# Changing a nanobody's interface with a BrnT family toxin

The target is a BrnT family toxin from Saprospirales, or possibly one domain of it: MPKFEWDDNKNESNQRKHKISFEDASDVFNDEDRLHYVVKRNDETRYVTIGKAFQVFVTVVYTMRELIIRIISARRSSKEERNEYLANKFSKSDDNNE

The starting design is a nanobody of 116 residues: QVQLVESGGGLVQPRGSLRLSCAASGFTGDITMASWYRQAPGKEREMVSTIDVIEDKINYSDSVKGRFTISRDNAKNTVYLHMNSLKPEDTAVYYCNAFLGRRAPWGQGTQVTVSS

The two are predicted to dock like this:
């Protein structure tokens, strides 16, 4: 697994607000069906992943510092995000038999 | 179906070279980020190299820096890992993980064995 880092104060506040620790949220990176996006803000690129950490759907915002994943925030995924995840997981197309 | 397929592994002597390939199939977009991982027997899977097309950055772990080179062929939707100066410590199953649109699948892995 990649190495993770975060700001400890943000992890504490994230746990109070969302009841999710960044340590637990990092399990999302084991989900092969996770979705991802890139979000650019000024000169900063941020990444967002939507997937399952253990049995919970989470949305994790992070940056990359070399080979280290820096987690910025983690929350439970919205209904729309969960639906998007499920739609992509089950919308795999088979080869057409022609 | 969107898939990643690794190939190019094998048995090689120390100081030898191999080129691993990670090809995307069922996908018509561009690969925007890809990573090579390896897992040696009894060890955790570790990231050894990344290529980030969006940030235009390539990174290597200290254990492979200077010996391995990651590259991408946009026309073939394929990512490569050129491995030179191979050591017995490089023996592992090598996996790729890549962003294919909104998915980030893993390949099945390819075995690299460096004899001592």
């Amino acid at each position: 697994m990649p190495k993770f880092e975060w700001d400890d104060n943000k992890n504490e506040s994230n746990q109070r607000k969302h009841k999710i620790s960044f340590e637990d949220a990092s399990d999302v990176f084991n989900d092969e069906d996770r979705l991802h996006y890139v979000v650019k803000r000024n000169d900063e690129t941020r990444y967002v992943t939507i997937g399952k950490a253990f049995q919970v759907f989470v949305t994790v915002v992070y940056t990359m510092r070399e080979l280290i994943i820096r987690i910025i925030s983690a929350r439970r995924s919205s209904k729309e995000e969960r639906n998007e995840y499920l739609a992509n997981k089950f919308s795999k197309s088979d080869d057409n038999n022609e | 179906q969107v898939q990643l397929v690794e190939s190019g592994g094998g048995l090689v002597q120390p100081r030898g070279s191999l080129r691993l390939s990670c090809a995307a199939s069922g996908f018509t977009g561009d690969i925007t980020m890809a990573s090579w991982y390896r897992q040696a027997p009894g060890k955790e899977r570790e990231m050894v190299s990344t290529i980030d097309v969006i940030e235009d950055k390539i990174n290597y772990s200290d254990s492979v820096k200077g010996r391995f080179t990651i590259s991408r062929d946009n026309a073939k939707n394929t990512v490569y890992l050129h491995m030179n100066s191979l050591k017995p410590e490089d023996t592992a199953v090598y996996y790729c993980n890549a962003f294919l649109g909104r998915r980030a699948p893993w390949g099945q892995g390819t075995q690299v064995t460096v004899s001592s």

Structures and outcomes alike are computed rather than measured, with each change judged by how a model rates the predicted interface. Residues are numbered sequentially along each chain, not by an antibody scheme.

The starting nanobody meets the target with all three binding loops and part of its framework. In CDR3, binder G101, R102 and R103 form hydrogen bonds involving backbone atoms with target H36, a strand residue, while binder F99 lies against the same histidine. In CDR2, binder D52, I54 and E55 reach target strand residues Y47, V38 and T45, respectively, and binder T50 and N59 rest on the target loop around L67. M33 of CDR1 touches target Y47, and the framework contacts target M1, P2, E32 and L67.

Trial 1. E55D with G101L gives a large predicted loss of affinity. In the starting design, binder E55 touches and hydrogen-bonds to target T45, and the backbone of binder G101 bonds to target H36. The variant cannot be placed reliably, so its contacts are unknown. Aspartate may fall short of the threonine, or leucine may crowd CDR3 against the strand.

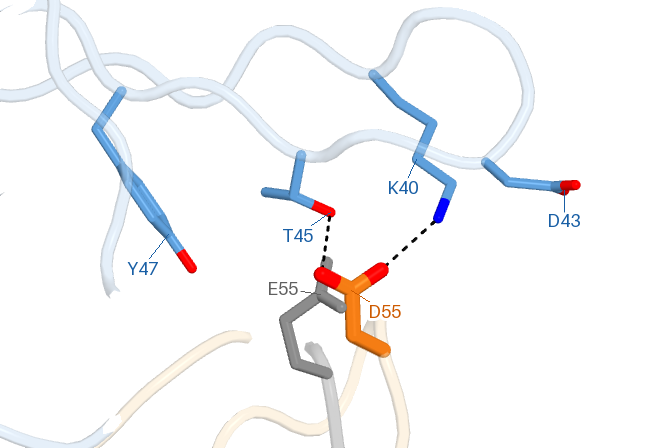
E55D is shown near target K40, D43, T45 and Y47, with the old side chain gray, the new one orange and target residues blue. The close-ups each come from a single predicted structure, whose polar contacts are dashed; the text follows the consensus of the predictions, so the two can differ.

Trial 2. D52G with N59D leaves predicted affinity about the same. Glycine gives up the hydrogen bond to target Y47, and binder I54 loses its contact with target V38. Binder D59 lies against target E66 and L67, as the asparagine does. The contacts do not explain why these losses cost so little, and neither change is kept.

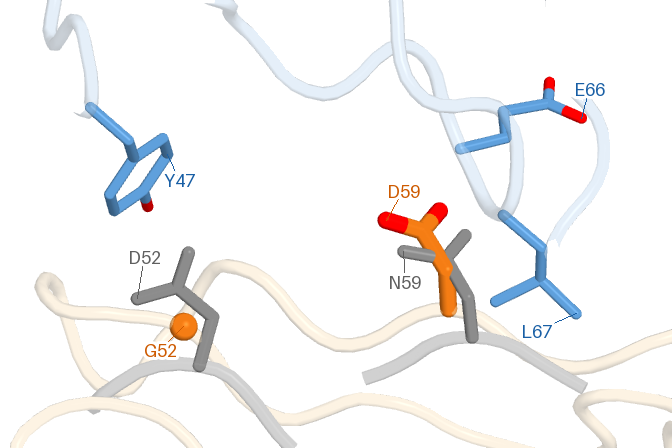
N59D and D52G appear with target Y47, E66 and L67.

Trial 3. N59K with G101H is predicted to impair binding. Binder N59 normally rests on target E66 and L67, with binder G101 beside target H36. Lysine might seem a good partner for the glutamate, but the pair yields no dependable model of the complex. Added bulk at either position could be responsible.

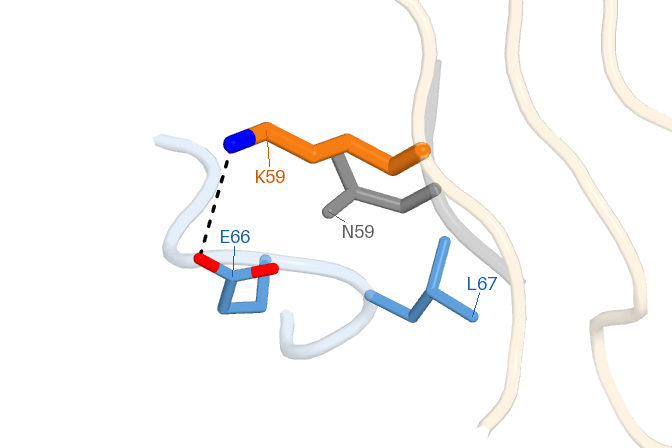
N59K is drawn beside target E66 and L67.

Trial 4. With G101N and R102Q, predicted affinity decreases. Binder R102 pairs backbones with target H36, leans on target Y37 and forms a salt bridge with target E84. Glutamine lacks the charge for that bridge, and asparagine may constrain the neighboring backbone more than glycine does. Both explanations are tentative because the variant's placement is uncertain.

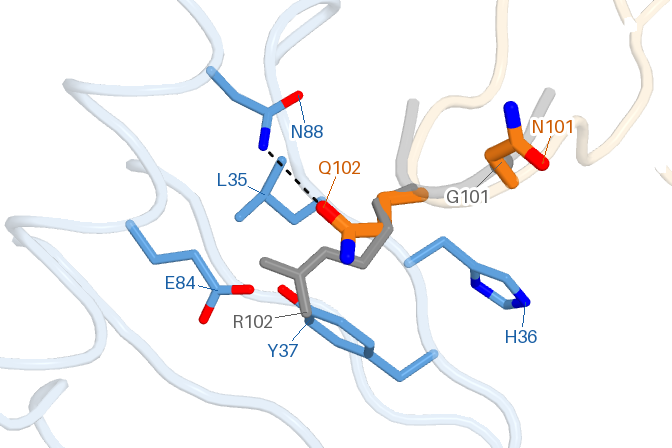
R102Q and G101N are shown with target L35, H36, Y37, E84 and N88.

Trial 5. N97R with R103I is expected to reduce affinity sharply. In CDR3, binder N97 hydrogen-bonds to target R34, and binder R103 bonds to target H36 and the backbone of target N88. No reliable arrangement emerges for the variant. An arginine at 97 might repel target R34, though its effect cannot be separated from that of the isoleucine.

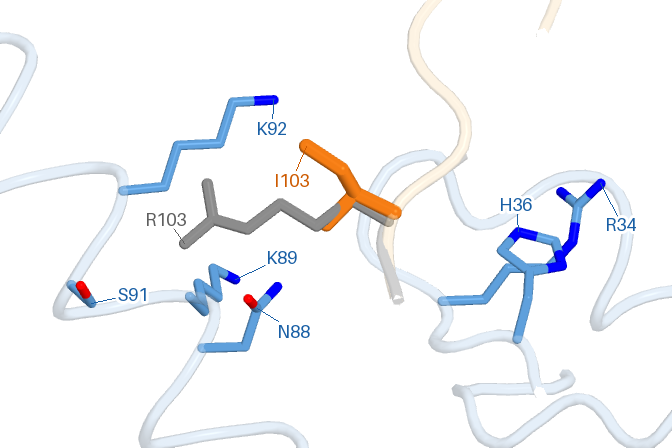
R103I appears among target R34, H36, N88, K89, S91 and K92.

Trial 6. N59H with F99N brings a predicted loss of affinity. Binder F99 offers target H36 a broad nonpolar surface, which a small, polar asparagine probably cannot replace. Histidine at 59 may also fit poorly against target E66 and L67. The new contacts are too uncertain to decide, and the starting sequence remains the best design so far.

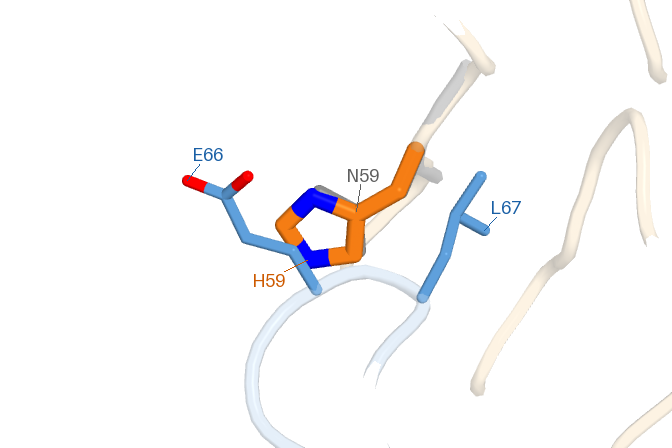
N59H is shown next to target E66 and L67.

Trial 7. D52Q with G101S is predicted to improve binding. Binder Q52 retains the hydrogen bond to target Y47 and also reaches target M64, plausibly because it is longer and uncharged. The small S101 preserves the backbone bond to target H36. Elsewhere, binder R103 gains a salt bridge with target D33, while binder N97 loses its bond to target R34. Neither change can take sole credit, and both are carried forward.

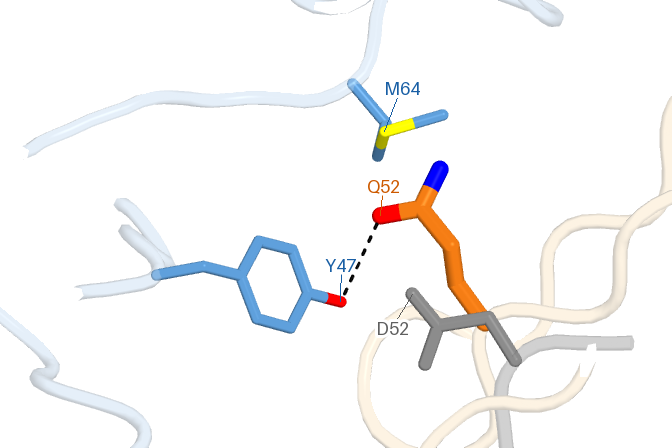
D52Q is drawn with target Y47 and M64.

Trial 8. R102Y with R103H lowers predicted affinity relative to the best design so far. Binder Y102 keeps the backbone pairing with target H36 and lies against target Y37, while binder H103 touches and hydrogen-bonds to target N88. However, the salt bridges to target E84 and D33 disappear, as does the backbone bond from 103 to target H36. The new contacts apparently do not compensate.

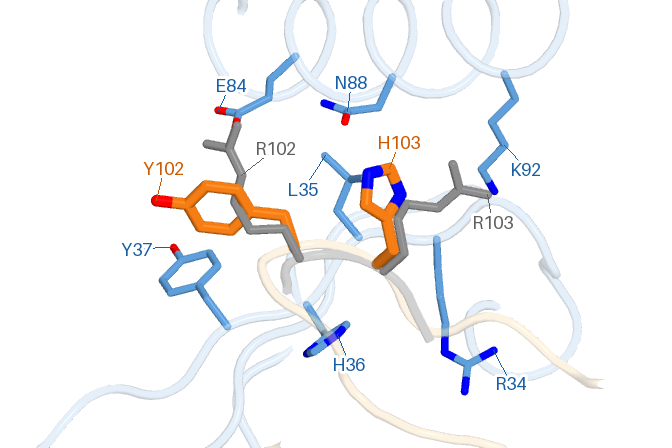
R102Y and R103H appear with target residues including H36, Y37, E84, N88 and K92.

Trial 9. I54V with S101Y is expected to reduce affinity. Valine maintains the contact with target V38, but binder Y101 loses the backbone bond to target H36 and finds no lasting partner. Binder F99 also parts from target Y47, and binder R103 from target D33. This pattern suggests that a large ring at 101 disturbs the surrounding loop.

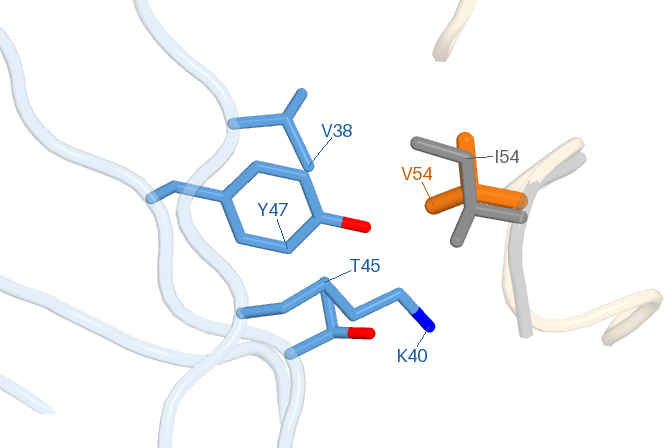
I54V is shown among target V38, K40, T45 and Y47.

Trial 10. Q52N with F99L produces a predicted loss of affinity. The shorter binder N52 still bonds to target Y47 but no longer reaches target M64, which also loses contact with binder M47. Binder L99 stays against target H36 without touching target Y47, and binder E55 switches its hydrogen bond from target T45 to Y47. Uncovering the target's methionine is one plausible cause.

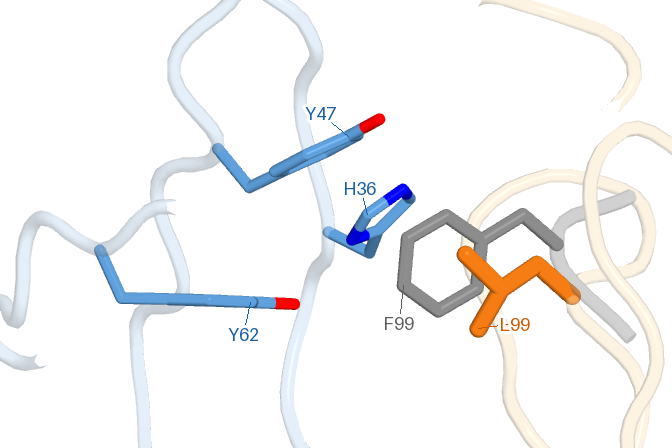
F99L is drawn beside target H36, Y47 and Y62.

Trial 11. With T50W and F99L, predicted affinity decreases steeply. In the best design so far, binder T50 sits against target L67, and binder F99 against target H36 and Y47. The variant has no trustworthy placement. Tryptophan is much larger than threonine and may not fit between CDR2 and the target loop.

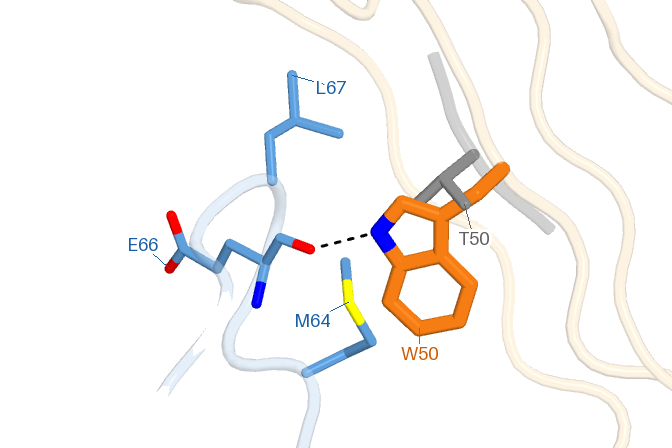
T50W appears with target M64, E66 and L67.

Trial 12. I54R with N59D makes little difference to predicted affinity. Binder R54 gives up isoleucine's contact with target V38 and forms no stable replacement. Binder D59 still rests on target E66 and L67, despite sharing the glutamate's charge, while binder R103 is no longer near the positive target K92. These effects may offset one another, and neither change is retained.

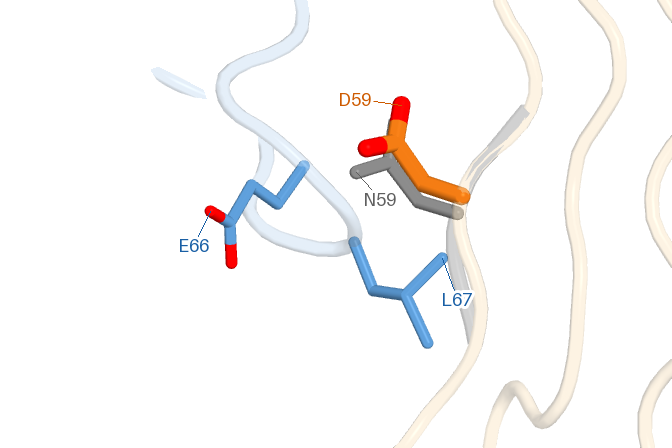
N59D is shown beside target E66 and L67.

Trial 13. L100I with R103P is predicted to impair binding severely. Binder L100 only grazes target H36, whereas binder R103 bonds to it through the backbone and forms a salt bridge with target D33. Proline has no backbone amide hydrogen and restricts the chain's shape, so it could disrupt CDR3's pairing with the strand. The modelled complex is too uncertain to confirm this.

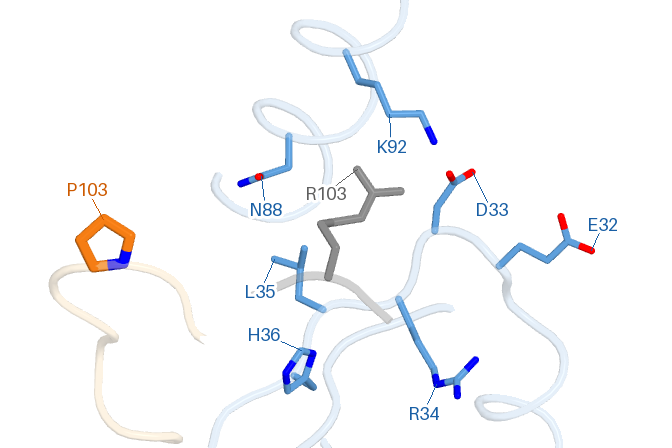
R103P, with the variant laid onto the earlier design's pose, is shown near target residues including D33, R34, H36, N88 and K92.

Trial 14. T32D with R102H yields a predicted gain in affinity. In CDR1, binder T32 only brushes target H36 and V38, while D32 settles against the valine. Binder H102 gives up the salt bridge to target E84 but keeps the backbone pairing with target H36, adds another bond to that backbone and lies against target Y37. Binder F99 loses contact with target Y47. A closer fit along the strand could come from either change, and both enter the best design so far.

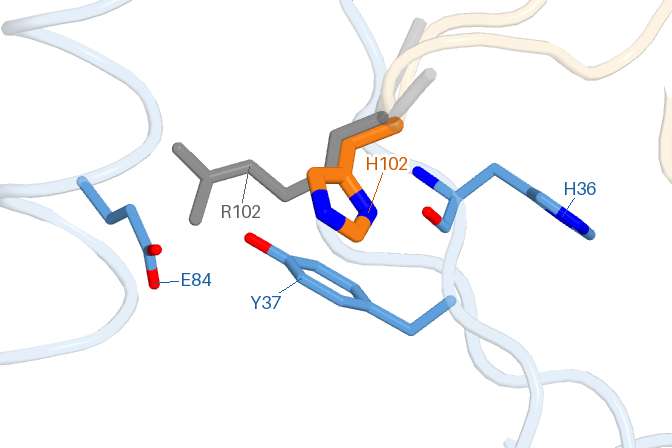
R102H is drawn with target H36, Y37 and E84.

Trial 15. N59V with A104M is expected to reduce affinity greatly. Binder N59 contacts target E66 and L67, and binder A104 in CDR3 sits against target R34. Methionine may overfill the alanine's space, or the branched, nonpolar valine may suit the target loop poorly. Without a reliable structure, the cause stays open.

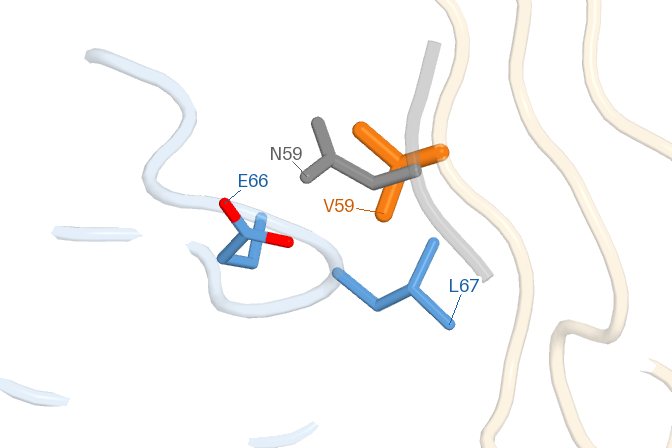
N59V appears next to target E66 and L67.

Trial 16. E55Q leaves predicted affinity essentially unchanged. Binder Q55 still touches target T45, now hydrogen-bonding to its backbone, and binder Q52 gains contact with target Y47. Because this change is made alone, it suggests that position 55 does not need a negative charge. The glutamate stays.

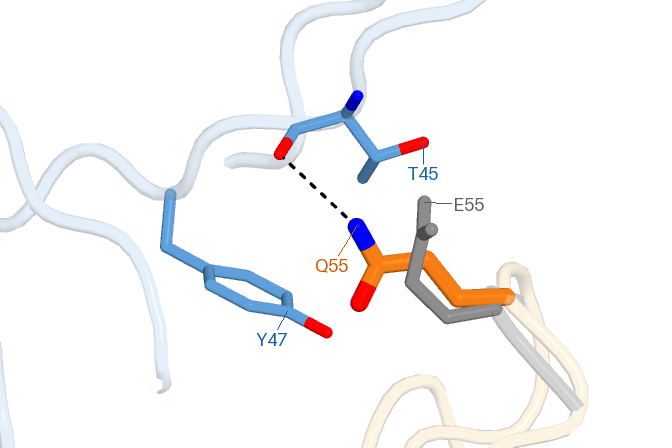
E55Q is shown with target T45 and Y47.

Trial 17. R103L has no clear effect on predicted affinity. In the best design so far, binder R103 hydrogen-bonds to target N88, whereas leucine merely skims target R34, L35, H36 and N88. The arginine side chain thus seems to contribute little in this setting, where its earlier salt bridge is already absent. The change is not kept.

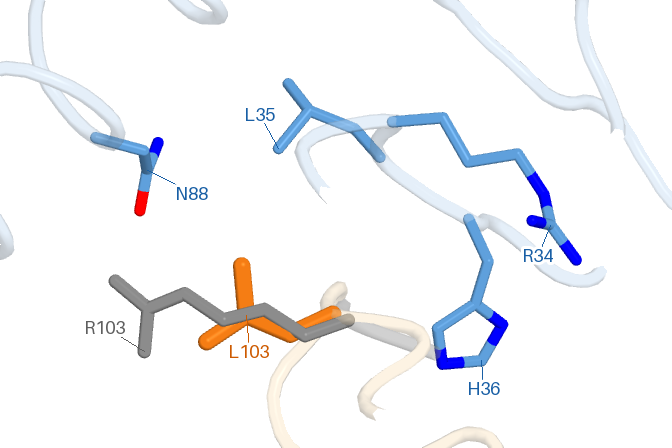
R103L is drawn among target R34, L35, H36 and N88.

Trial 18. H102S with A104W causes a large predicted loss of affinity. Serine removes the binder ring that lies against target Y37, and tryptophan puts a very large group where alanine meets target R34. Lost packing and crowding are both plausible, but the variant's position on the target is unresolved.

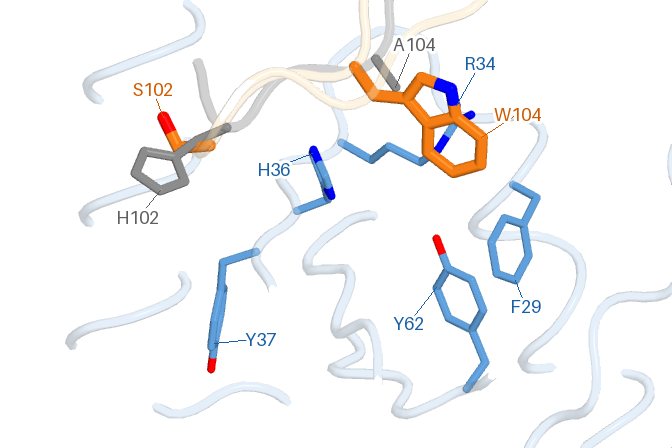
H102S and A104W appear with target F29, R34, H36, Y37 and Y62.

Trial 19. With F99L alone, predicted affinity increases. Leucine keeps the contact with target H36, while binder H102 trades its extra bond to that residue's backbone for hydrogen bonds to target Y37 and E84. The smaller side chain may let CDR3 settle differently, and the change is kept. The losses in trials 10 and 11 may therefore stem from Q52N and T50W, or leucine may help only once binder D32 and H102 are present.

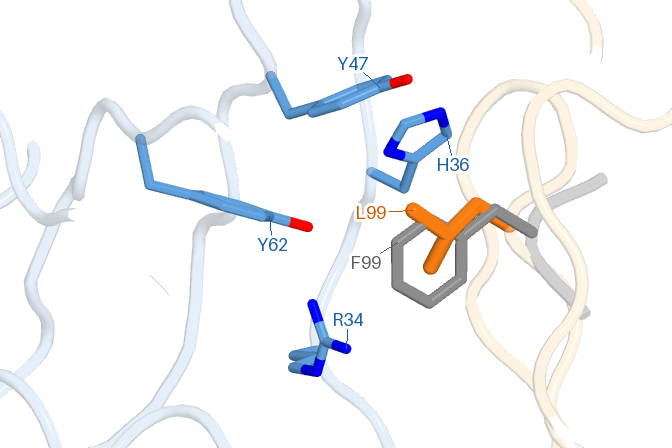
F99L is shown among target R34, H36, Y47 and Y62.

The best design overall carries T32D, D52Q, F99L, G101S and R102H, with a confidently modelled interface and a large predicted gain over the start. Its sequence is: QVQLVESGGGLVQPRGSLRLSCAASGFTGDIDMASWYRQAPGKEREMVSTIQVIEDKINYSDSVKGRFTISRDNAKNTVYLHMNSLKPEDTAVYYCNALLSHRAPWGQGTQVTVSS

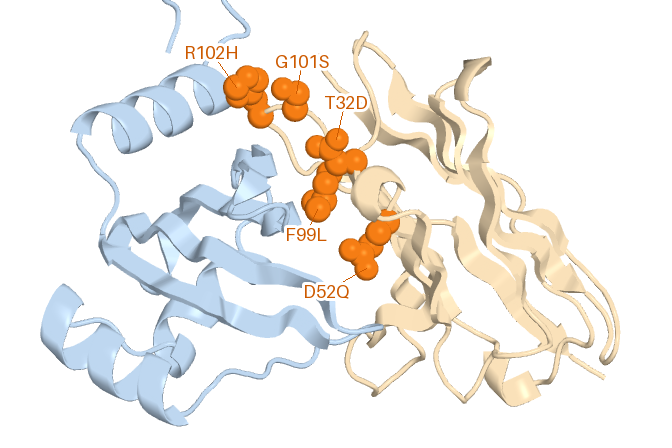
The whole final complex shows the target in pale blue and the binder in pale orange, with side chains that differ from the start as orange spheres.

Against this target, the predictions favor a CDR3 that pairs its backbone with the strand at target H36. The preferred combination has a nonpolar leucine at binder position 99, a small serine at 101, a histidine at 102 that reaches target Y37 and E84, and a compact alanine at 104 against target R34. Aspartate at binder position 32 accompanies these, touching target V38 and, in the final model, hydrogen-bonding to target H36.

In CDR2, they favor a glutamine at 52 that spans target Y47 and M64, a modest threonine at 50 against target L67, and a long polar side chain at 55, charged or not, for target T45. Binder position 59 tolerates asparagine or aspartate, and positions 54 and 103 allow some variation.

The predictions disfavor variants with side chains larger than serine at binder position 101, bulk at 50 or 104, arginine at 97, asparagine at 99 or proline at 103. Each of these warnings comes from paired changes, so the blame on any one residue remains an inference.